# Side-chain changes in an antibody Fv modelled against a putative pterin-4-alpha-carbinolamine dehydratase

An isoleucine near the end of the target's first helix offered the starting antibody a hydrophobic foothold. The target was a putative pterin-4-alpha-carbinolamine dehydratase from unclassified Chloroflexota. All structures and outcomes were computed, and none was checked by experiment.

Target sequence: MPLLTNEEIAQRLITLPGWEVREGLLTKTFTLRSFAHGVLFIGAIAQLAEAANHHPDLGLRGYNRVTVSLSTHSEGGLTQKDFDLAAQIESLPHKKAKEAA

Starting design: VH: EVQLVESGGALVQPGRSLRLSCAASGFKFDKSAMHWVRQAPGKGLEWVSGISGKGQYTGYADSVKGRFTISRDNAKNSLYLQVNSLRAEDTALYYCVKGSPRLRRRIYSFRLFAYWGQGTLVTVSS VL: DIVMTQFPLSLPVTPGEPASISCRSSQSLLIFPGLHRLDWYLQKPGQSPQLLIYLANHKPSGVPDRFSGSGSGTDFTLKISRVEAEDVGVYYCMQSFMPTTFGQGTRLEIK

Co-folded model of the target and the binder:
Amino acid sequence: MPLLTNEEIAQRLITLPGWEVREGLLTKTFTLRSFAHGVLFIGAIAQLAEAANHHPDLGLRGYNRVTVSLSTHSEGGLTQKDFDLAAQIESLPHKKAKEAA
Amino acid sequence: EVQLVESGGALVQPGRSLRLSCAASGFKFDKSAMHWVRQAPGKGLEWVSGISGKGQYTGYADSVKGRFTISRDNAKNSLYLQVNSLRAEDTALYYCVKGSPRLRRRIYSFRLFAYWGQGTLVTVSS
Amino acid sequence: DIVMTQFPLSLPVTPGEPASISCRSSQSLLIFPGLHRLDWYLQKPGQSPQLLIYLANHKPSGVPDRFSGSGSGTDFTLKISRVEAEDVGVYYCMQSFMPTTFGQGTRLEIK
């Protein structure tokens, strides 16, 4: 997988709301409605990561905030694999803490 | 329901400029990436430009890079395409296009071009 | 850029018969097993394009059962099991990596 240029990264971020590149990592923090929802969301991401053989950094902080950070370590940057997994994570069911229904 | 209404297309001479607009309603505009796709008369579809929901990320096809600028005004639910230095090959019907709304519980919620407007015609002729 | 090639470009069909449209990409569209960045659109005469198939083989609600998509890697197929008169139009495949690109289109006509 070739490394993406900054222009290619910006194009791919068009369709990934709330994702940004932070310190070279494709990153988003999801605020879930509860601790249990956060843990289940991490579990669902883990299943996607195993299927893709591509593993993000995952953190659960502040009770209900899940941070996902992606890079392609073998290439030393971001590749299409990072953006594909981010897109799959966006497709997972989750409920934000501040949405009424 | 989702509605996308384009405007601003006209007959112009080469080298001139136009500003295309798209009025959007029926969805949370600031949470949706938006795109322009064009179709030359009797020809196929070509993606032209896209912009993220908050406007911080934009992309352009090589054929329009440096000449076209996509922008949005989320307070007015409006998408724009500034088209400069127009050429004959820019003659096309320009569609305003939105991705699908996010679908809960579906791994395939990433539908890039789910809703299309009716288009606004730009004709570049000497 | 990923080049998308469709064939045939013109497809005359008899109503009630099956139809098949092929799409080939210049590089793999696989993102992981069972999932490909390939969409199909139908543009009926005088209308805007409408999404018919996404991710190679997924159908949005409202798309008739006679339409199906298949394929993997670089080779994809749209099938219509029994063509109806309302299926007339131009069919486009599209790869959905950014920047997205379309095939040339396949014009389906009743003969």

Numbering is sequential along each chain. Binder residues are marked VH or VL, and unmarked residues belong to the target. Initially, VH Ala33, VH Ser52 and VH Tyr57 surrounded that isoleucine, Ile14, while CDR-L1 and CDR-H3 reached the helix bearing Gln88. Each trial was compared with the working design, the best obtained so far.

## Trial 1: proline in place of VH Gly59, glutamine in place of VL Pro33, isoleucine in place of VL Phe97

These changes left a weaker predicted binder and were dropped. VH Gly59 had grazed Gln11 and Ile14, VL Pro33 had grazed Ala51, and VL Phe97 had rested on Gln80. The variant could not be placed reliably, but adding one proline and removing another may have disturbed the binder's backbone.

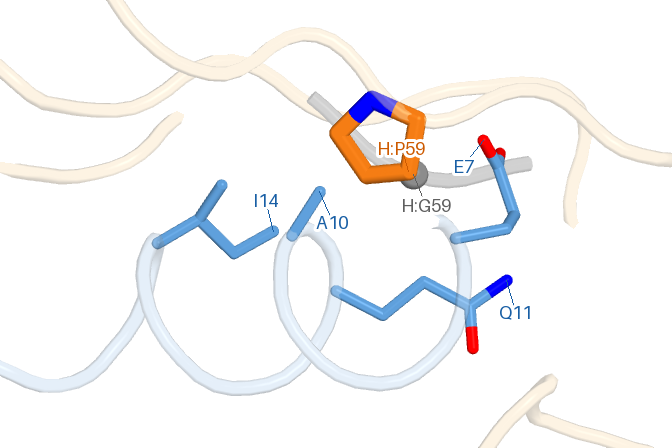
Proline in place of VH Gly59 near Gln11 and Ile14, with the old side chain gray, the new orange and the target blue. Only one of the repeated predictions is pictured each time, with dashes for its possible hydrogen bonds; the text follows the consensus of the predictions, so the two can differ.

## Trial 2: methionine in place of VH Tyr57, leucine in place of VH Ile107, glycine in place of VH Leu112

This set was likely very detrimental to binding and was rejected. VH Tyr57 had covered Ala10, Leu13 and Ile14, and VH Leu112 had covered Thr15, whereas VH Ile107 only brushed Ser91. No dependable pose emerged. Losing both an aromatic ring and a leucine side chain plausibly stripped packing from the first helix.

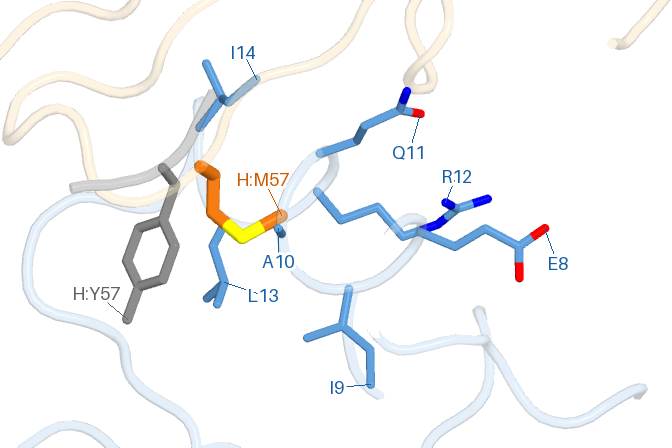
Methionine in place of VH Tyr57, overlaid on the earlier pose near Ala10, Leu13 and Ile14.

## Trial 3: leucine in place of VH Arg105, lysine in place of VH Leu112, arginine in place of VL Phe32

Predicted affinity was much lower, and the starting design was retained. VH Arg105 had been marginal, near Ser91 and Pro93. The other changes put charges where hydrophobic side chains had met Thr15 and the Ala51, Ala52 and Gln88 patch. Those uncharged surfaces may have compensated poorly for desolvation, although the pose was too uncertain to tell.

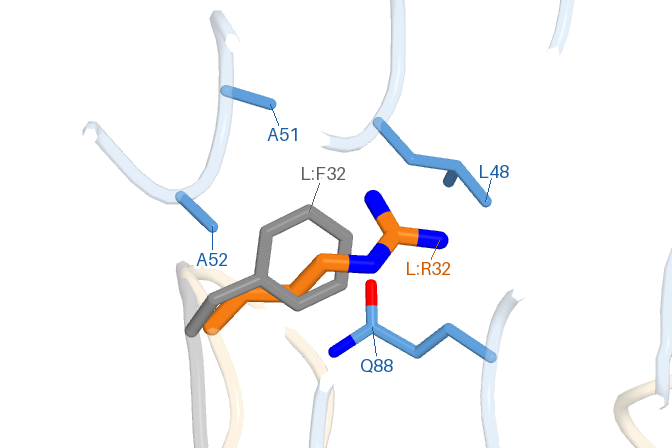
Arginine in place of VL Phe32, overlaid on the earlier pose near Ala51, Ala52 and Gln88.

## Trial 4: arginine in place of VH Ser52, serine in place of VH Phe110, leucine in place of VL Phe32

The modelled complex suggested much tighter binding, and this became the working design. VH Ser52 had simply rested against Ile14. The arginine formed a salt bridge with Glu20 and hydrogen bonds to the backbone of Leu13, Leu16 and Trp19. Carbonyls at the end of a helix often lack partners, which suits a guanidinium group's several donors.

VH Ser110 gave up the phenylalanine's packing on Ala87, Glu90 and Ser91, and VL Leu32 only skimmed Leu48, Gln88 and Ser91. The pose shifted: VH Trp47 reached Gln11 and VH Tyr57 hydrogen-bonded to Glu20, while VL contacts with Gln80, Asp84 and the Arg12 backbone were lost. No single change could be credited.

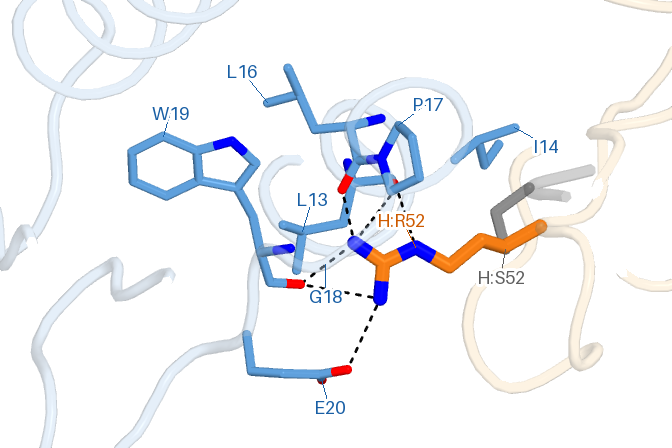
Arginine in place of VH Ser52 beside Leu13, Leu16, Trp19 and Glu20.

## Trial 5: asparagine in place of VH Ala33, leucine in place of VH Arg105, lysine in place of VL Leu32

Binding dropped in the model, so none was kept. VH Asn33 packed on Ile14 and Thr15, where alanine had only grazed Ile14, and VH Leu105 removed a positive charge near Arg33 and Lys95. Against these apparent gains, VL Lys32 brought charge near Leu48, and VH Trp47 left Gln11. The contacts did not clearly explain the decline.

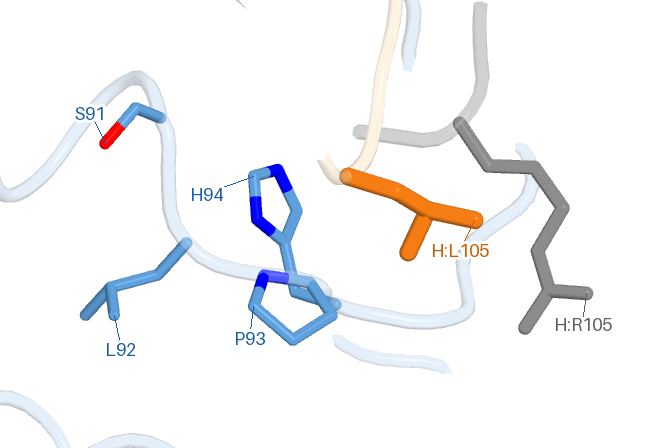
Leucine in place of VH Arg105 near Ser91 and Pro93, with the old binder overlaid on the new pose.

## Trial 6: tyrosine in place of VH Ile51, leucine in place of VH Arg102, tyrosine in place of VL Arg37

The result was a far weaker predicted binder, which was discarded. VH Ile51 had lightly touched Ile14, and VL Arg37 had lightly touched Ala87 and Ser91. Removing VH Arg102 might have relieved repulsion from Lys96, yet no credible pose was found. The tyrosines may have fitted poorly, but the cause remained unresolved.

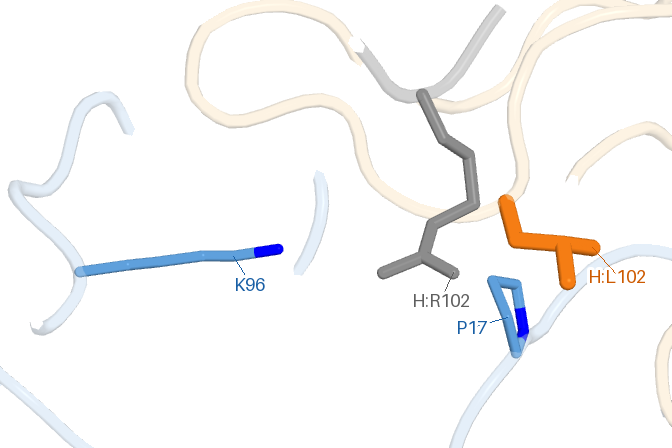
Leucine in place of VH Arg102, overlaid on the earlier pose near Pro17 and Lys96.

## Trial 7: aspartate in place of VH Gly50, leucine in place of VH Tyr57, leucine in place of VH Ile107

These changes were likely highly unfavorable for binding and were not adopted. VH Gly50 had bordered Ile14, and VH Ile107 had packed on Glu90, His94 and Lys96. The variant had no reliable pose. Aspartate may have crowded hydrophobic Ile14, and leucine could not supply the hydrogen bond from VH Tyr57 to Glu20.

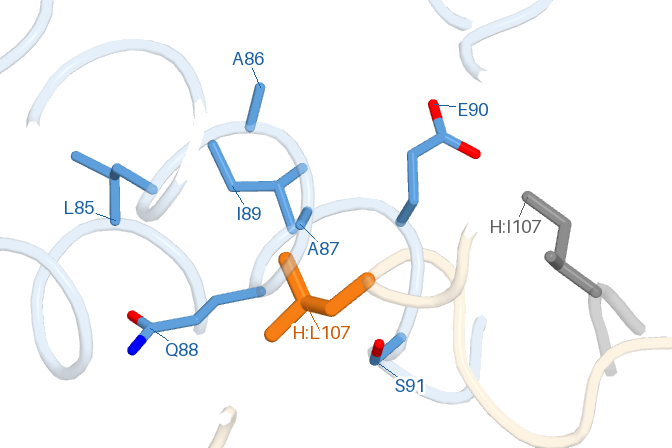
Leucine in place of VH Ile107, overlaid on the earlier pose near Ala87, Glu90 and Ser91.

## Trial 8: proline in place of VH Arg52, valine in place of VH Ile107, glycine in place of VL Arg37

Expected affinity was lower, and the working design stood. The binder adopted a different pose, in which VH Pro52 and VL Gly37 made no stable contact and VH Val107 grazed Ala10, away from the former site at Glu90. Proline lacks arginine's donors and charge, which may have helped release the original arrangement.

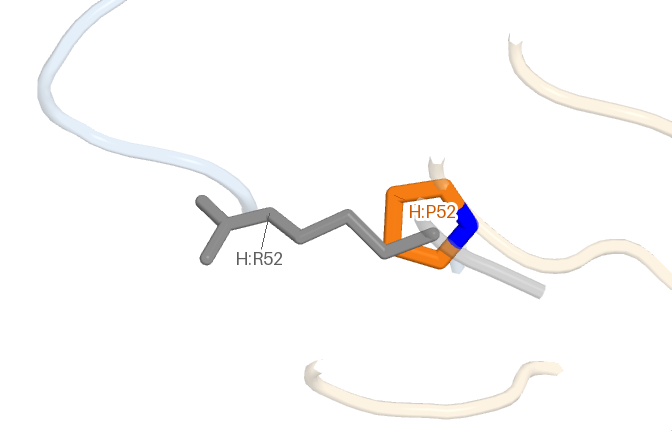
Proline in place of VH Arg52, with the old binder overlaid on the new pose and no target residue close enough to draw.

## Trial 9: phenylalanine in place of VH Arg52, asparagine in place of VL Ile31, threonine in place of VL Pro99

Modelling suggested greatly loosened binding, and the set was rejected. Phenylalanine could not reproduce the polar network of VH Arg52. VL Ile31 had packed on Gln88 and formed a backbone hydrogen bond with it, while VL Pro99 had rested on Gln11. Three contact points were thus altered together, and no trustworthy pose remained to distinguish their effects.

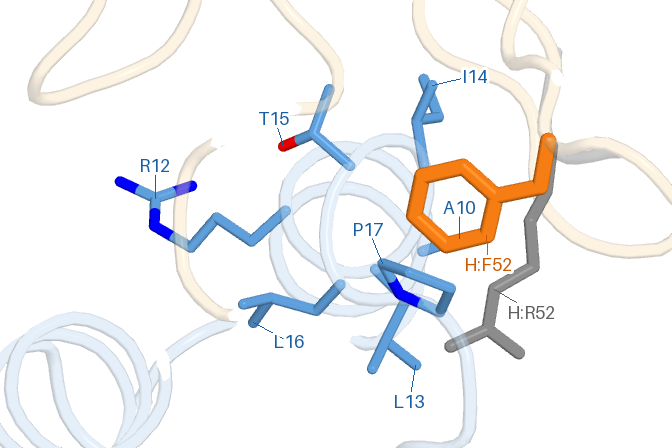
Phenylalanine in place of VH Arg52, overlaid on the earlier pose near Leu13, Ile14 and Leu16.

## Trial 10: serine in place of VH Arg52, serine in place of VH Ile107, leucine in place of VL Ile31

Modelled binding held about steady, and the working design was kept. VH Ser52 only grazed Ile14, and both the arginine's network and the VH Tyr57 hydrogen bond to Glu20 vanished. However, VH Ser107 traded packing for a hydrogen bond to His94, and VL Leu31 added Ala87 while retaining Gln88. These gains may have offset the losses; in this combination, the arginine was dispensable.

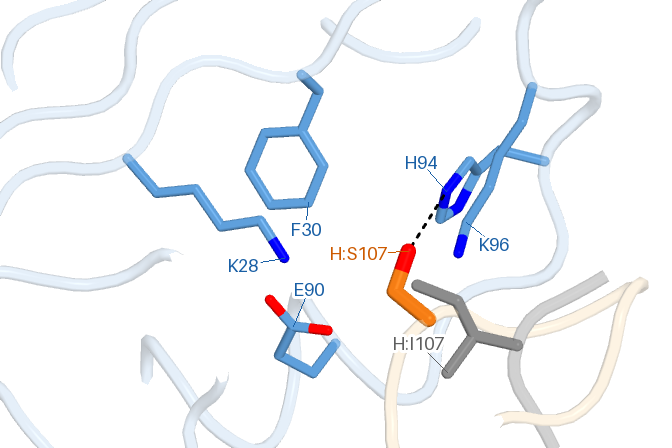
Serine in place of VH Ile107 near Glu90, His94 and Lys96.

## Trial 11: isoleucine in place of VH Leu103, leucine in place of VL Ile31, proline in place of VL Thr100

These changes gave a stronger predicted binder, the new working design. VL Leu31 again extended its packing to Ala87 and kept the backbone hydrogen bond with Gln88, and VL Met98 gained contact with Arg12. Leucine's branching may fit this helix better. VH position 103 and VL position 100 had no steady contact before or after, but could have contributed through loop shape.

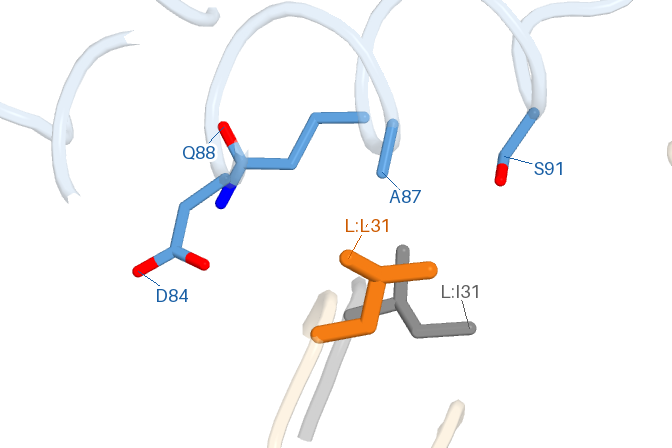
Leucine in place of VL Ile31 beside Ala87 and Gln88.

## Trial 12: lysine in place of VH Gly50, methionine in place of VH Tyr57, phenylalanine in place of VL Leu32

This combination was likely very harmful to binding and was dropped. Lysine added bulk and charge beside Ile14, methionine removed the ring and hydroxyl that engaged Ala10, Leu13 and Glu20, and phenylalanine enlarged a side chain already resting on Gln88. Without a convincing pose, crowding and lost contacts remained only possible explanations.

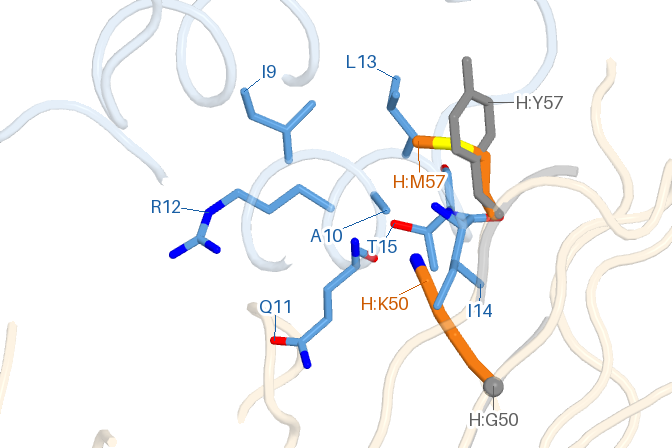
Methionine in place of VH Tyr57 and lysine in place of VH Gly50, overlaid on the earlier pose near Ala10, Leu13 and Ile14.

## Trial 13: valine in place of VH Lys31, leucine in place of VH Ile107, tyrosine in place of VH Leu112

Computed affinity was lower, so none was carried forward. VH position 31 stayed out of contact, and VH Leu107 lost what had become a faint contact with Ser91. VH Tyr112, perhaps too large, failed to keep the leucine's packing on Thr15. VH Arg111 instead packed there and hydrogen-bonded to the Thr15 backbone, while VH Arg52 lost its packing on Leu13.

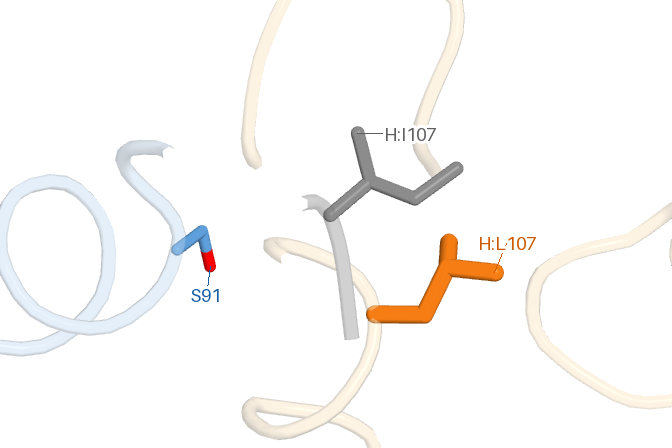
Leucine in place of VH Ile107 near Ser91.

## Trial 14: leucine in place of VH Tyr57, glutamine in place of VH Gly59, methionine in place of VH Arg106

The model suggested far looser binding, and the working design remained. VH Arg106 had only brushed Ser91. More plausibly, losing the tyrosine weakened the hold on Ala10, Leu13 and Glu20, or glutamine crowded Gln11 and Ile14, which glycine had just touched. The variant's placement was too uncertain to confirm either.

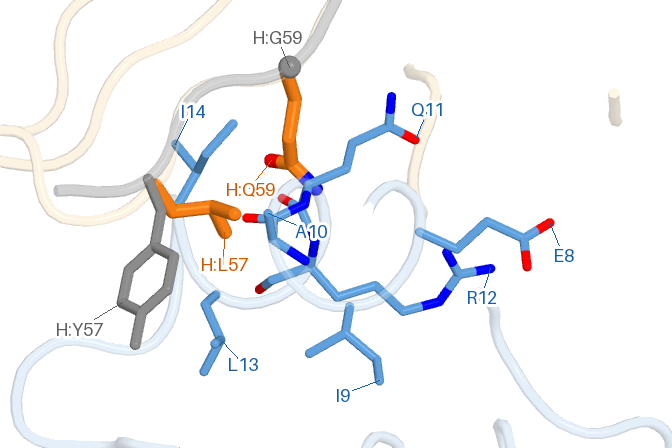
Leucine in place of VH Tyr57 and glutamine in place of VH Gly59, overlaid on the earlier pose near Ala10, Gln11 and Ile14.

## Trial 15: isoleucine in place of VH Gly50, aspartate in place of VH Arg52, valine in place of VL Arg37

Predicted binding fell sharply, and the changes were rejected. No reliable pose was obtained. Aspartate would present negative charge to Glu20 and the backbone carbonyls that arginine had engaged, while isoleucine may have crowded Ile14. VL Arg37 had only grazed Ala87.

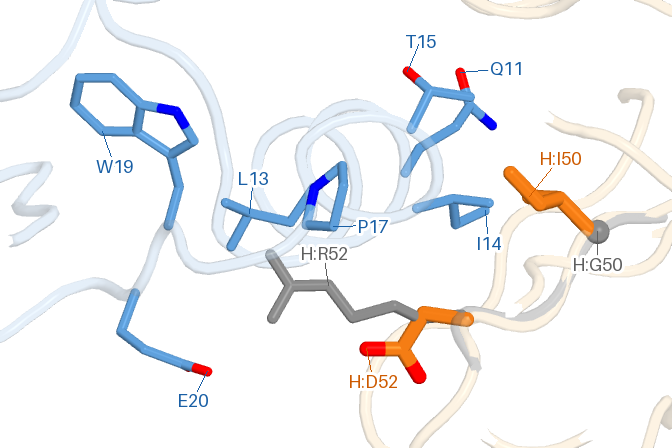
Aspartate in place of VH Arg52 and isoleucine in place of VH Gly50, overlaid on the earlier pose near Ile14, Trp19 and Glu20.

## The resulting design

The best design came from trial 11 and also carried the changes of trial 4. It had a confidently modelled interface and was predicted to bind far better than the start.

Final design: VH: EVQLVESGGALVQPGRSLRLSCAASGFKFDKSAMHWVRQAPGKGLEWVSGIRGKGQYTGYADSVKGRFTISRDNAKNSLYLQVNSLRAEDTALYYCVKGSPRIRRRIYSSRLFAYWGQGTLVTVSS VL: DIVMTQFPLSLPVTPGEPASISCRSSQSLLLLPGLHRLDWYLQKPGQSPQLLIYLANHKPSGVPDRFSGSGSGTDFTLKISRVEAEDVGVYYCMQSFMPPTFGQGTRLEIK

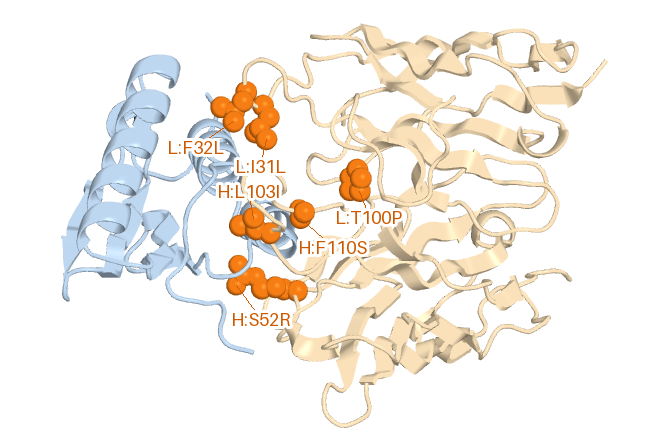
The final complex, with the target pale blue, the binder pale orange and the changed side chains as orange spheres.

## What the predictions favor

The predictions favored a grip on the first helix and the residues just beyond it. Arginine at VH position 52 supplied donors to the backbone of Leu13, Leu16 and Trp19 and a countercharge to Glu20, although serine matched it in one combination. VH Tyr57 provided a ring for Ala10 and Leu13 and a hydroxyl for Glu20.

Medium-sized hydrophobic side chains suited the surrounding surface: VH Leu112 on Thr15, VL Met98 on Gln11, Arg12 and Thr15, and VL Leu31 and VL Leu32 on the Gln88 helix. VH Trp47 and VL Pro99 also covered Gln11, while VH Lys65 and VH Arg102 paired with Glu7 and Glu99.

The modelled results argued against replacing VH Tyr57 or VH Leu112, enlarging VH Gly50 or VH Gly59 beside Ile14, putting positive charge at VL position 32, and using proline, phenylalanine or aspartate at VH position 52. Because every trial combined several changes, these preferences remain inferences.